The target was DNA topoisomerase 1 (topA) from Thermoplasma acidophilum.

Target sequence: FRIIIAEKADAGRRIAYFLSGGQVKSHRAKGTSYLEFEYNGSKTYLIPLSGHIVEADFESGYSDWNKIDLSDLIDARIVKNIKNKVAYQTLQAFRGKVEEIVIATDYDREGELIGVEALDIIKEGKEEIRRAKFSAL

Starting antibody Fv, numbered sequentially along each chain: VH: EVQLVQSGAEVKKPGATVKISCKVSGYTFTDYYIHWVQQAPGKGLEWMGRVDPESGETYYNQKFKDKATITADKSTDTAYMELSSLRSEDTAVYFCATEPWLYGYFDYWGQGTLVTVSS VL: DIQMTQSPSSVSASVGDRVTITCKASQDISSWVAWYQQKPGKAPKLLIYAASSLQSGVPSRFSGSGSGTDFTLTISSLQPEDFATYYCQQADSYTFGGGTKVEIK

All structures and binding outcomes were computed by a structure prediction model, and none was measured experimentally.

## Design 1

In predicted binding, the VH Asp52Arg + Glu54His variant paralleled the starting sequence, faring equally poorly. Two acidic side chains in CDR-H2 were replaced, but the antibody could not be placed reliably on the target before or after. The starting antibody remained the parent sequence.

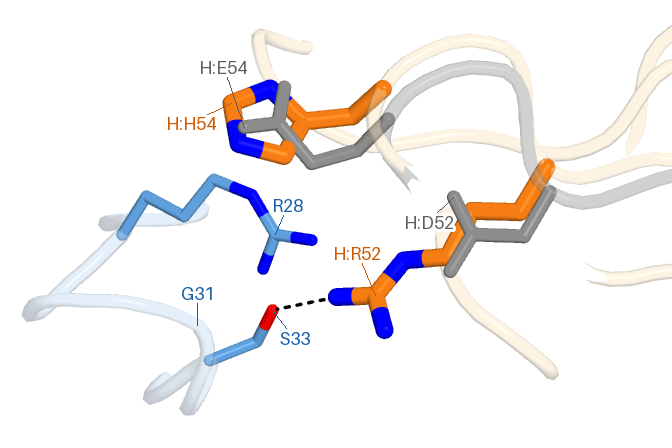
VH Asp52Arg + Glu54His near target Arg28, Gly31 and Ser33, with the parent overlaid on the new pose, old side chains gray, new ones orange and target residues blue. Throughout, dashed lines are the polar contacts of just the one model drawn; the discussion ignores those that don't recur across predictions.

## Design 2

VH Tyr103Ser + VL Asp92Asn left predicted affinity as poor as before. Removing an aromatic ring from CDR-H3 and a charge from CDR-L3 yielded no dependable binding mode, and neither mutation was kept.

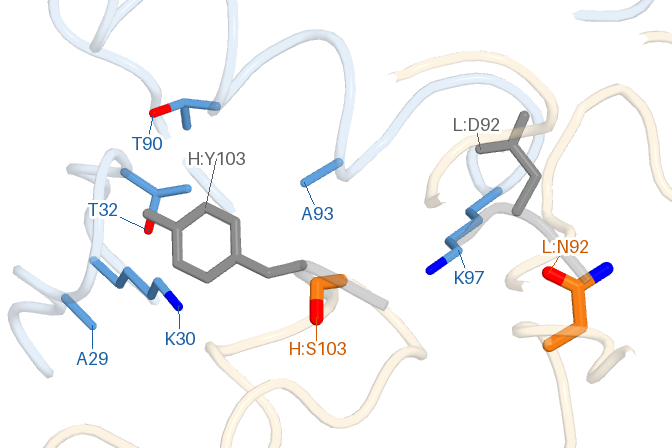
VH Tyr103Ser + VL Asp92Asn with target Ala29, Lys30, Thr32, Thr90, Ala93 and Lys97.

## Design 3

Introduced into the parent sequence, VH Thr98Arg + VH Tyr103Arg + VL Asp92Asn produced no net change in predicted binding. With two added arginines in CDR-H3, the complex was still ill-defined, and the parent was retained.

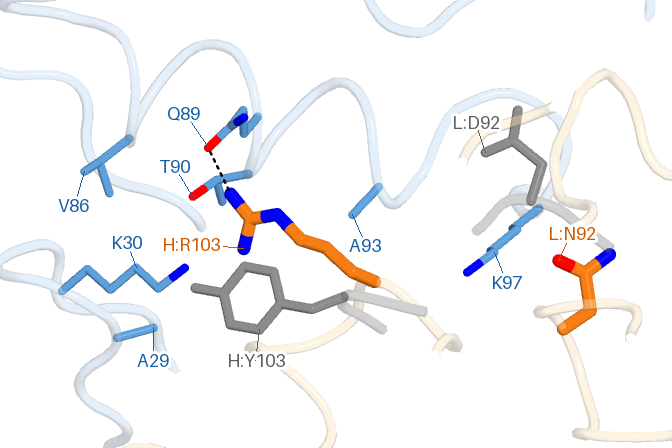
VH Tyr103Arg + VL Asp92Asn with target residues including Ala29, Lys30, Val86 and Gln89.

## Design 4

The VH Tyr103Arg + VL Ser30Tyr + VL Asp92Asn variant matched the parent's poor modelled binding. This combination, which added an aromatic ring to CDR-L1, gave no trustworthy contacts to interpret and was set aside.

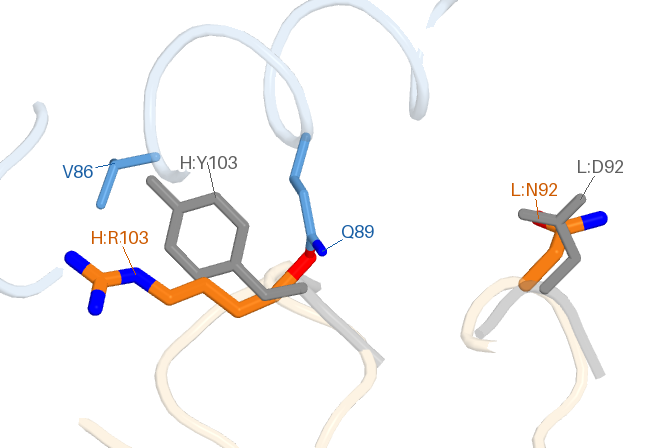
VH Tyr103Arg + VL Asp92Asn near target Val86 and Gln89, with the parent overlaid on the new pose.

## Design 5

VH Tyr103Arg + VL Asp92Tyr raised predicted affinity greatly, and a defined complex emerged. In CDR-H3, VH Arg103 hydrogen-bonded to Ser26 on a target strand. In CDR-L3, VL Tyr92 made a backbone hydrogen bond to target Arg13 and lay against Arg14, both on a helix.

VH Arg103 had not sufficed alongside VL Asn92, which suggested a role for the tyrosine, whose ring can rest along an arginine side chain. Neither mutation was tested alone, however. Both entered the parent sequence.

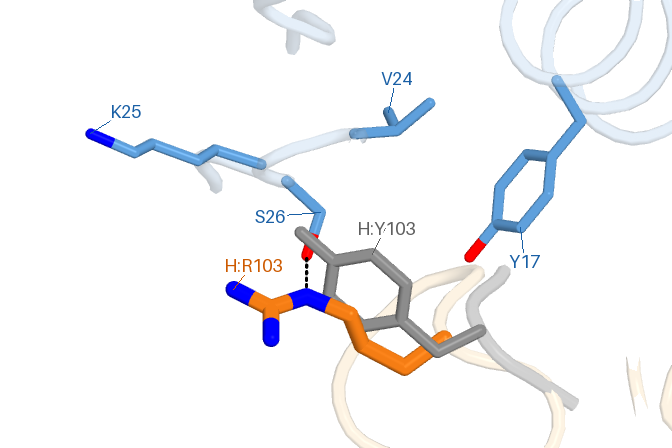
VH Tyr103Arg near target Tyr17, Val24, Lys25 and Ser26, with the parent overlaid on the new pose.

## Design 6

In the new parent, VH Glu54Tyr + VL Tyr92Asn produced a probable loss in predicted binding. VH Glu54 had rested against target Val86, and VL Tyr92 against target Arg14, but the variant had no reliable orientation. The smaller asparagine may have failed to replace the ring's packing. Neither mutation was kept.

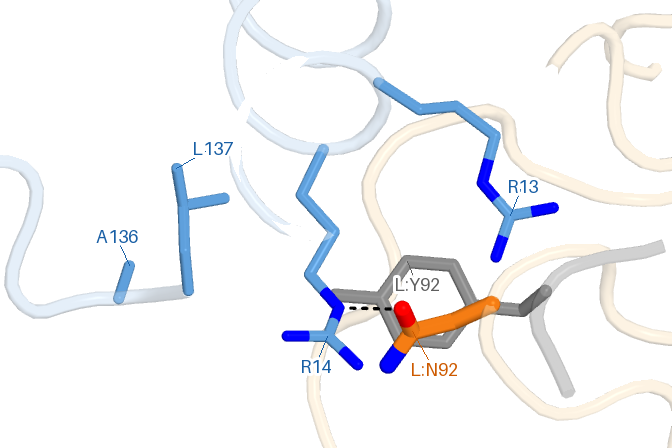
VL Tyr92Asn with target Arg13, Arg14, Ala136 and Leu137.

## Design 7

The VH Asn61Ala + VH Lys65Gln + VL Tyr92Asn variant fell far short of the parent in predicted binding. The defined complex was lost again. Neither VH framework residue had made steady contact with the target, so VL Tyr92Asn, shared with design 6, was the likelier cause, although an indirect framework effect remained possible. The parent was unchanged.

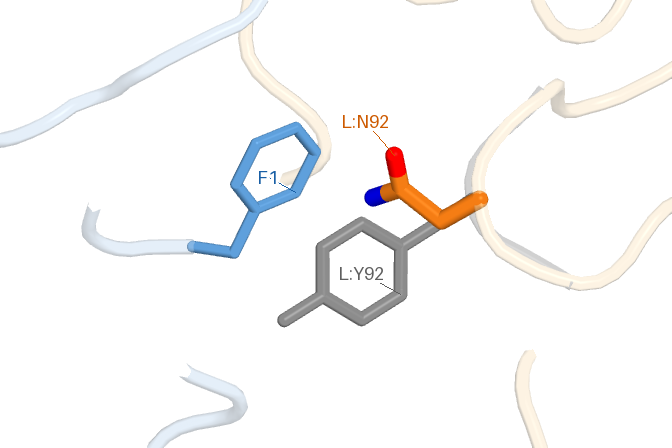
VL Tyr92Asn near target Phe1, with the parent overlaid on the new pose.

## Design 8

VH Tyr59Arg + VH Thr98Arg + VL Ser31Asn raised predicted affinity. In CDR-H2, VH Tyr59 had only grazed target Asp10, whereas arginine formed a salt bridge with it, despite approaching the like charge of target Arg14. VH position 98 made no steady contact in either form, and VL position 31 shifted its faint contact from target Gly21 to Gly22. Elsewhere, VH Leu102 gained a backbone hydrogen bond to target Arg13.

The salt bridge was the most plausible contributor, though it was not isolated. All three mutations were carried forward.

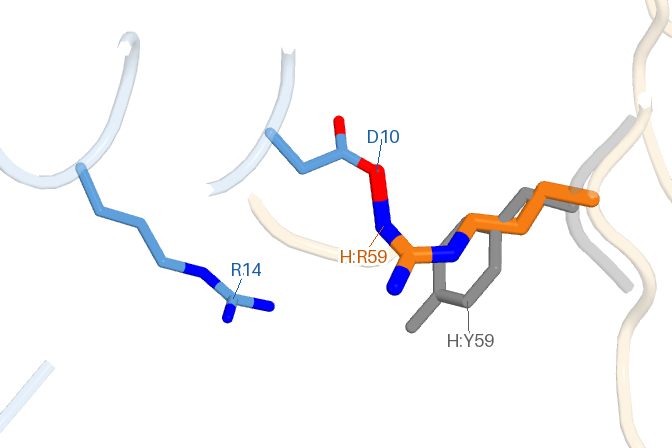
VH Tyr59Arg with target Asp10 and Arg14.

## Design 9

Introduced alone, VH Glu54Tyr produced essentially no net change in predicted binding. The ring kept the contact with target Val86 and also reached Gly31 in a target loop. VH Asp31 exchanged its packing against target Arg28 for contact with Ala29 and a hydrogen bond to the Lys30 backbone, while VH Trp101 gained contact with target Ala9. The added contacts brought no evident benefit, and the mutation was not adopted.

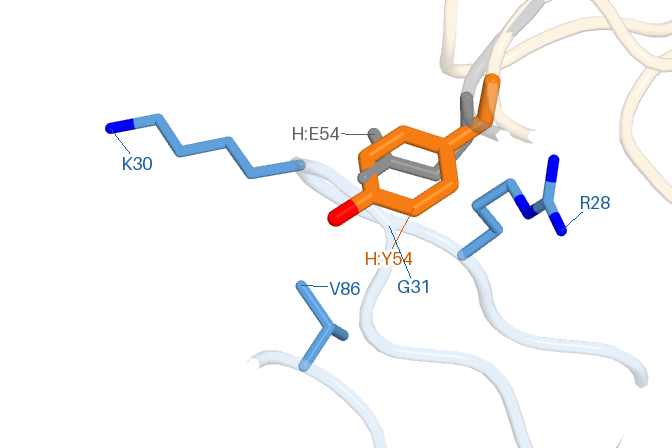
VH Glu54Tyr with target Arg28, Lys30, Gly31 and Val86.

## Design 10

The VH Glu54Tyr + VH Ser55Asp + VL Trp32Tyr + VL Tyr92Asp variant roughly paralleled the parent in computed binding. VL Asp92 kept the backbone hydrogen bond and added salt bridges to target Arg13 and Arg14. VL Tyr32 lay against target Arg13, where tryptophan had met Tyr17. VH Tyr54 still contacted target Val86, and VH Asp55 brushed target Ser50.

The salt bridges may have been offset elsewhere: VH Glu57 approached target Asp10 and VH Arg59 approached target Arg13, both like-charge pairs, and VH Leu102 lost its backbone hydrogen bond. The parent was retained.

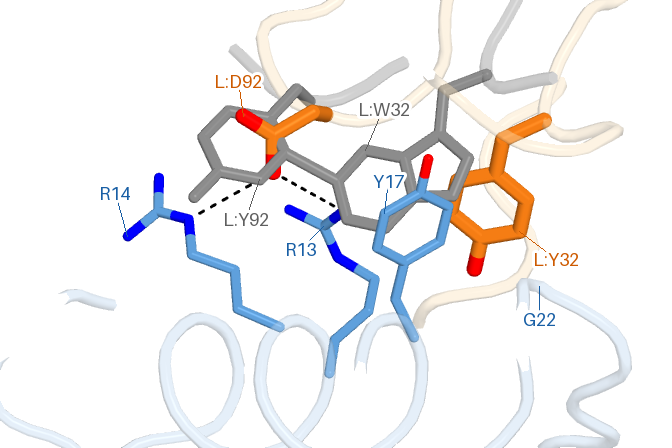
VL Tyr92Asp + Trp32Tyr with target Arg13, Arg14, Tyr17 and Gly22.

## Design 11

VH Leu102Asn lowered predicted affinity sharply. This CDR-H3 leucine had nestled against target Ala9 and Arg13, and without it the antibody could no longer be placed with confidence. Asparagine is polar, so it probably suited the alanine methyl group and the aliphatic stem of arginine poorly. Leucine was kept.

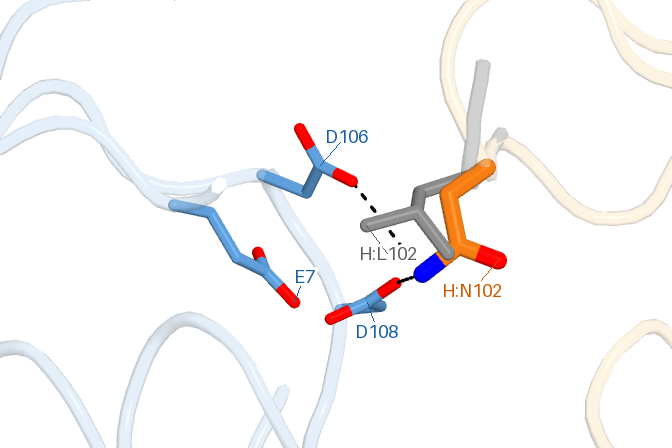
VH Leu102Asn near target Glu7, Asp106 and Asp108, with the parent overlaid on the new pose.

## Design 12

Added to the parent sequence, VH Glu54Tyr + VL Trp32Tyr + VL Tyr92Glu produced a gain in predicted binding. VL Glu92 preserved the backbone hydrogen bond to target Arg13 and added packing and a salt bridge with Arg14. VL Tyr32 contacted both target Arg13 and Tyr17, and VH position 54 moved from target Val86 to Lys30 and Gly31. VH Asp31 gained a hydrogen bond to the target Lys30 backbone.

As in design 10, VH Arg59 neared target Arg13 and VH Leu102 lost its hydrogen bond. The two designs differed only at VH 55 and VL 92, so either could explain the different outcomes. All three mutations were carried forward.

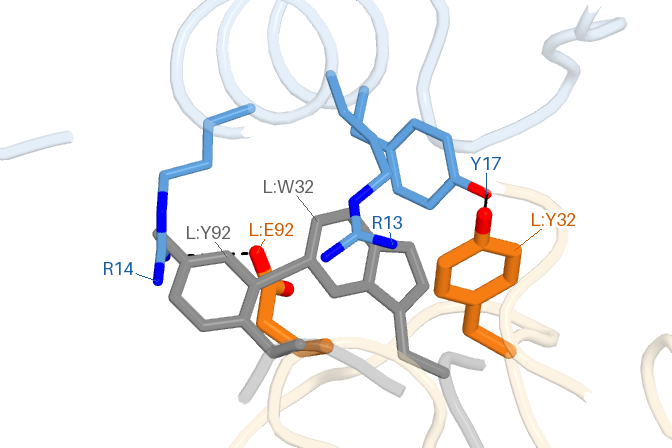
VL Trp32Tyr + Tyr92Glu with target Arg13, Arg14 and Tyr17.

## Design 13

The VL Ala91Ser variant underperformed the parent in predicted binding. Both residues made a backbone hydrogen bond from CDR-L3 to target Arg13, so the hydroxyl added no target contact. In CDR-H1, VH Thr30 and Asp31 lost their hydrogen bonds to target Arg28 and Lys30.

These losses apparently outweighed new packing on target Val86 and Leu35, the restored VH Leu102 hydrogen bond and the separation of VH Arg59 from target Arg13. Alanine was retained.

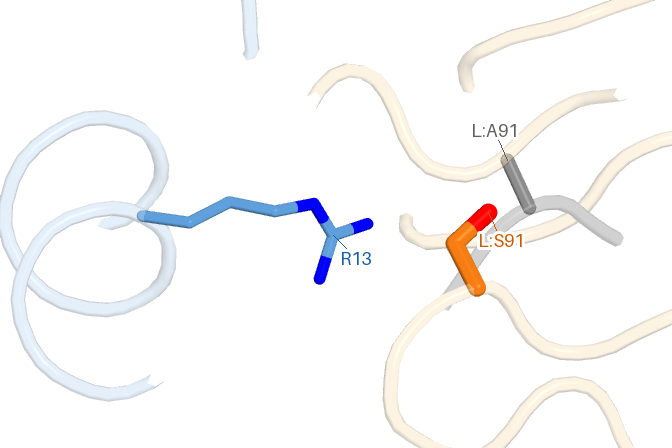
VL Ala91Ser with target Arg13.

## Design 14

VL Ser30Tyr + Glu92Asp raised modelled affinity. VL Ser30 had hydrogen-bonded to the backbone of target Gly21, whereas tyrosine lay against both Gly21 and Tyr17, a surface suited to a flat ring. The shorter VL Asp92 gave up the backbone hydrogen bond and moved its packing from target Arg14 to Arg13, but formed salt bridges with both. VH Arg59 also gained packing against target Asp10.

Both mutations were adopted, their contributions unresolved. VL 92 thus returned to its starting residue, whose value appeared to depend on the surrounding interface.

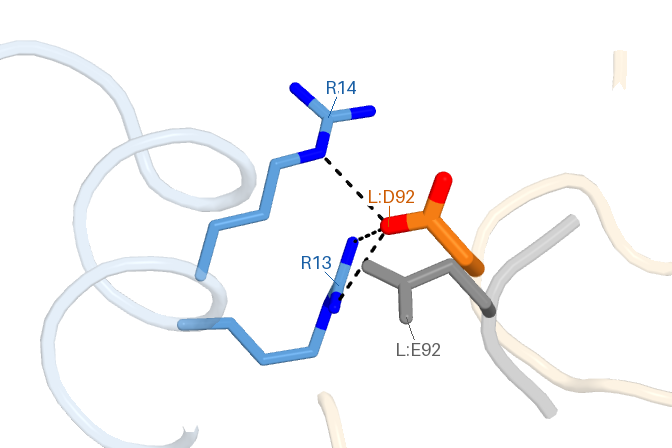
VL Glu92Asp with target Arg13 and Arg14.

## Design 15

Introduced into this parent, VH Tyr33Trp + VL Ala91Ser produced a large loss in predicted binding. In CDR-H1, tryptophan packed against target Ala9, which tyrosine had only skimmed. Target Arg13 gained a backbone hydrogen bond from VL Ser91 and a salt bridge with VH Glu99, and VL Tyr32 hydrogen-bonded to target Tyr17.

However, VH Asp31 lost its hydrogen bond to target Lys30, and VH Tyr54 and Trp101 lost packing on target Gly31 and Ser26, respectively. The bulkier indole may have displaced the VH loops, although VL Ala91Ser had been unfavorable by itself. Neither mutation was kept.

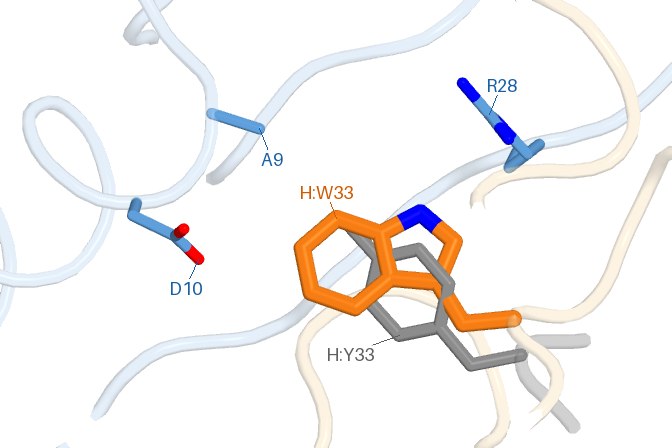
VH Tyr33Trp with target Ala9, Asp10 and Arg28.

## Design 16

The VL Gln27Glu + Ala91Ser + Asp92Glu variant trailed the parent in predicted binding. VL positions 27 and 91 had no persistent target contact before or after. VL Glu92 kept both salt bridges and shifted its packing from target Arg13 to Arg14. VH Arg59 lost packing on target Asp10 but also moved away from Arg14. These mixed changes did not clearly explain the loss, and the parent stood.

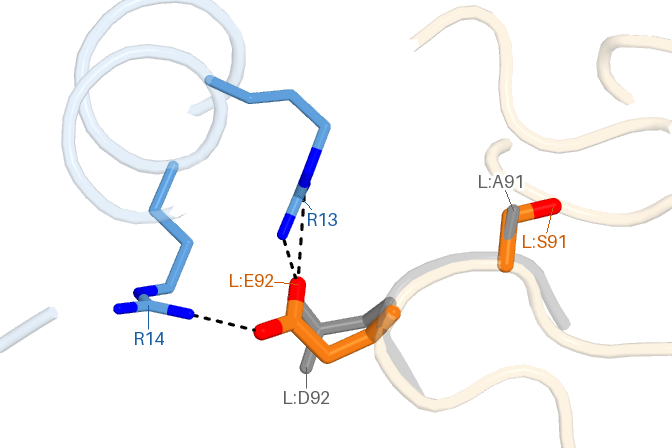
VL Asp92Glu + Ala91Ser with target Arg13 and Arg14.

## Design 17

VH Asp52Tyr lowered predicted affinity greatly. The CDR-H2 aspartate had formed a salt bridge with target Arg28, and its replacement left no reliable binding mode. Loss of the charge, the bulk of the ring or both were likely responsible. Aspartate was retained.

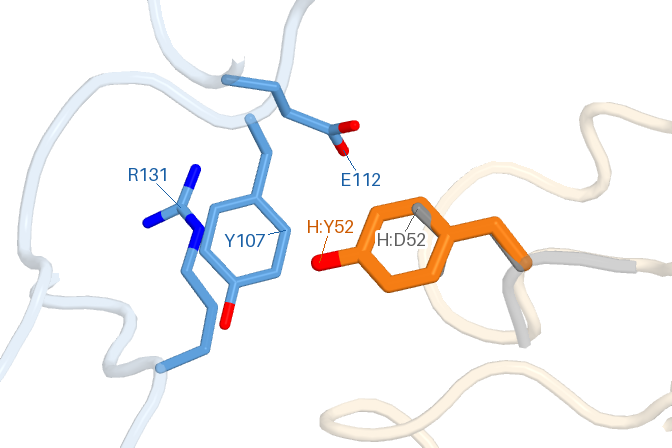
VH Asp52Tyr near target Tyr107, Glu112 and Arg131, with the parent overlaid on the new pose.

## Design 18

In the parent sequence, VH Ser55Asp + VL Ala91Ser produced a loss in computed binding. VH Asp55 made marginal contact with target Ser50, where serine had no steady partner, and VL 91 still had none. VH Tyr54 slipped from target Gly31 toward Val86, and VH Asp31 lost its hydrogen bond to target Lys30. VL Ala91Ser alone had also removed that bond, so the loss could not be assigned to VH Ser55Asp. Neither was adopted.

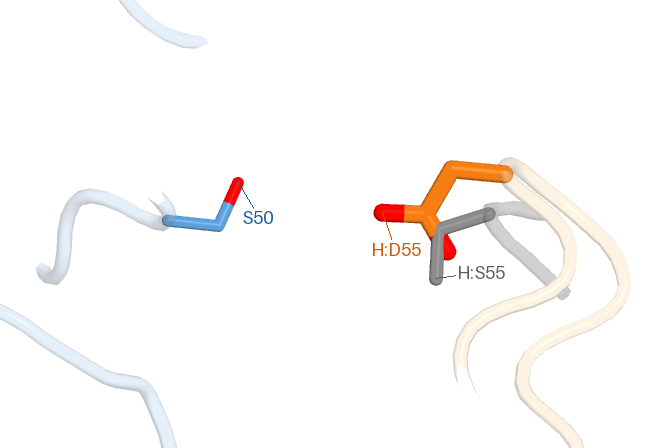
VH Ser55Asp with target Ser50.

## Final sequence

Design 14 was the best overall, with a confidently modelled interface and far better predicted binding than the starting antibody. It carried VH Glu54Tyr + Tyr59Arg + Thr98Arg + Tyr103Arg and VL Ser30Tyr + Ser31Asn + Trp32Tyr.

Final Fv: VH: EVQLVQSGAEVKKPGATVKISCKVSGYTFTDYYIHWVQQAPGKGLEWMGRVDPYSGETRYNQKFKDKATITADKSTDTAYMELSSLRSEDTAVYFCAREPWLRGYFDYWGQGTLVTVSS VL: DIQMTQSPSSVSASVGDRVTITCKASQDIYNYVAWYQQKPGKAPKLLIYAASSLQSGVPSRFSGSGSGTDFTLTISSLQPEDFATYYCQQADSYTFGGGTKVEIK

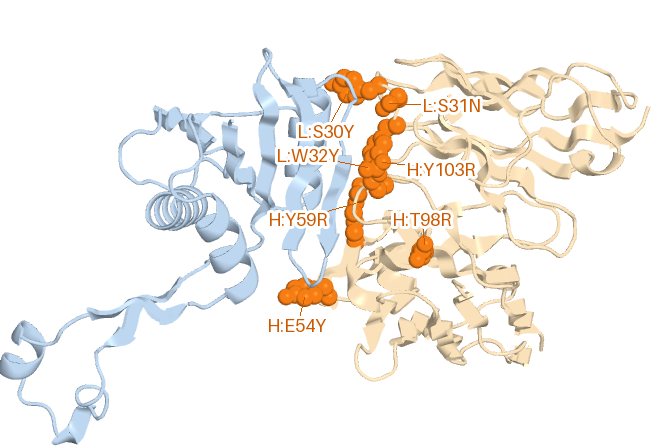
The whole final complex, with the target pale blue, the binder pale orange and side chains that differ from the start as orange spheres.

## What the predictions favored

The predictions favored complementary charges at three sites: VH Asp52 opposite target Arg28, VH Arg50 and Arg59 opposite target Asp10, and an acidic residue at VL 92 opposite target Arg13 and Arg14. Aspartate filled that last role in the best design, though glutamate and tyrosine each served in earlier backgrounds.

Nonpolar packing came chiefly from CDR-H3. VH Leu102 covered target Ala9 and Arg13, while VH Trp101, which was never mutated, contacted target Ala9, Ser26 to Arg28, Ser33 to Leu35 and Pro48. Tyrosines at VL 30 and 32 met target Tyr17, and VL Asn31 hydrogen-bonded to the target Gly22 backbone. VH Thr30, Asp31 and Tyr54 held the target segment from Arg28 to Gly31, although that tyrosine was neutral when introduced alone. VH Arg98 and Arg103 were not among the final contacts, and their individual value remained unknown.

The predictions argued most directly against polar asparagine at VH 102, bulky uncharged tyrosine at VH 52 and serine at VL 91. Asparagine at VL 92 and tryptophan at VH 33 were disfavored as well, but were tested only in combinations. New contacts elsewhere did not improve predicted binding in designs that loosened the VH hold on the target loop around Lys30.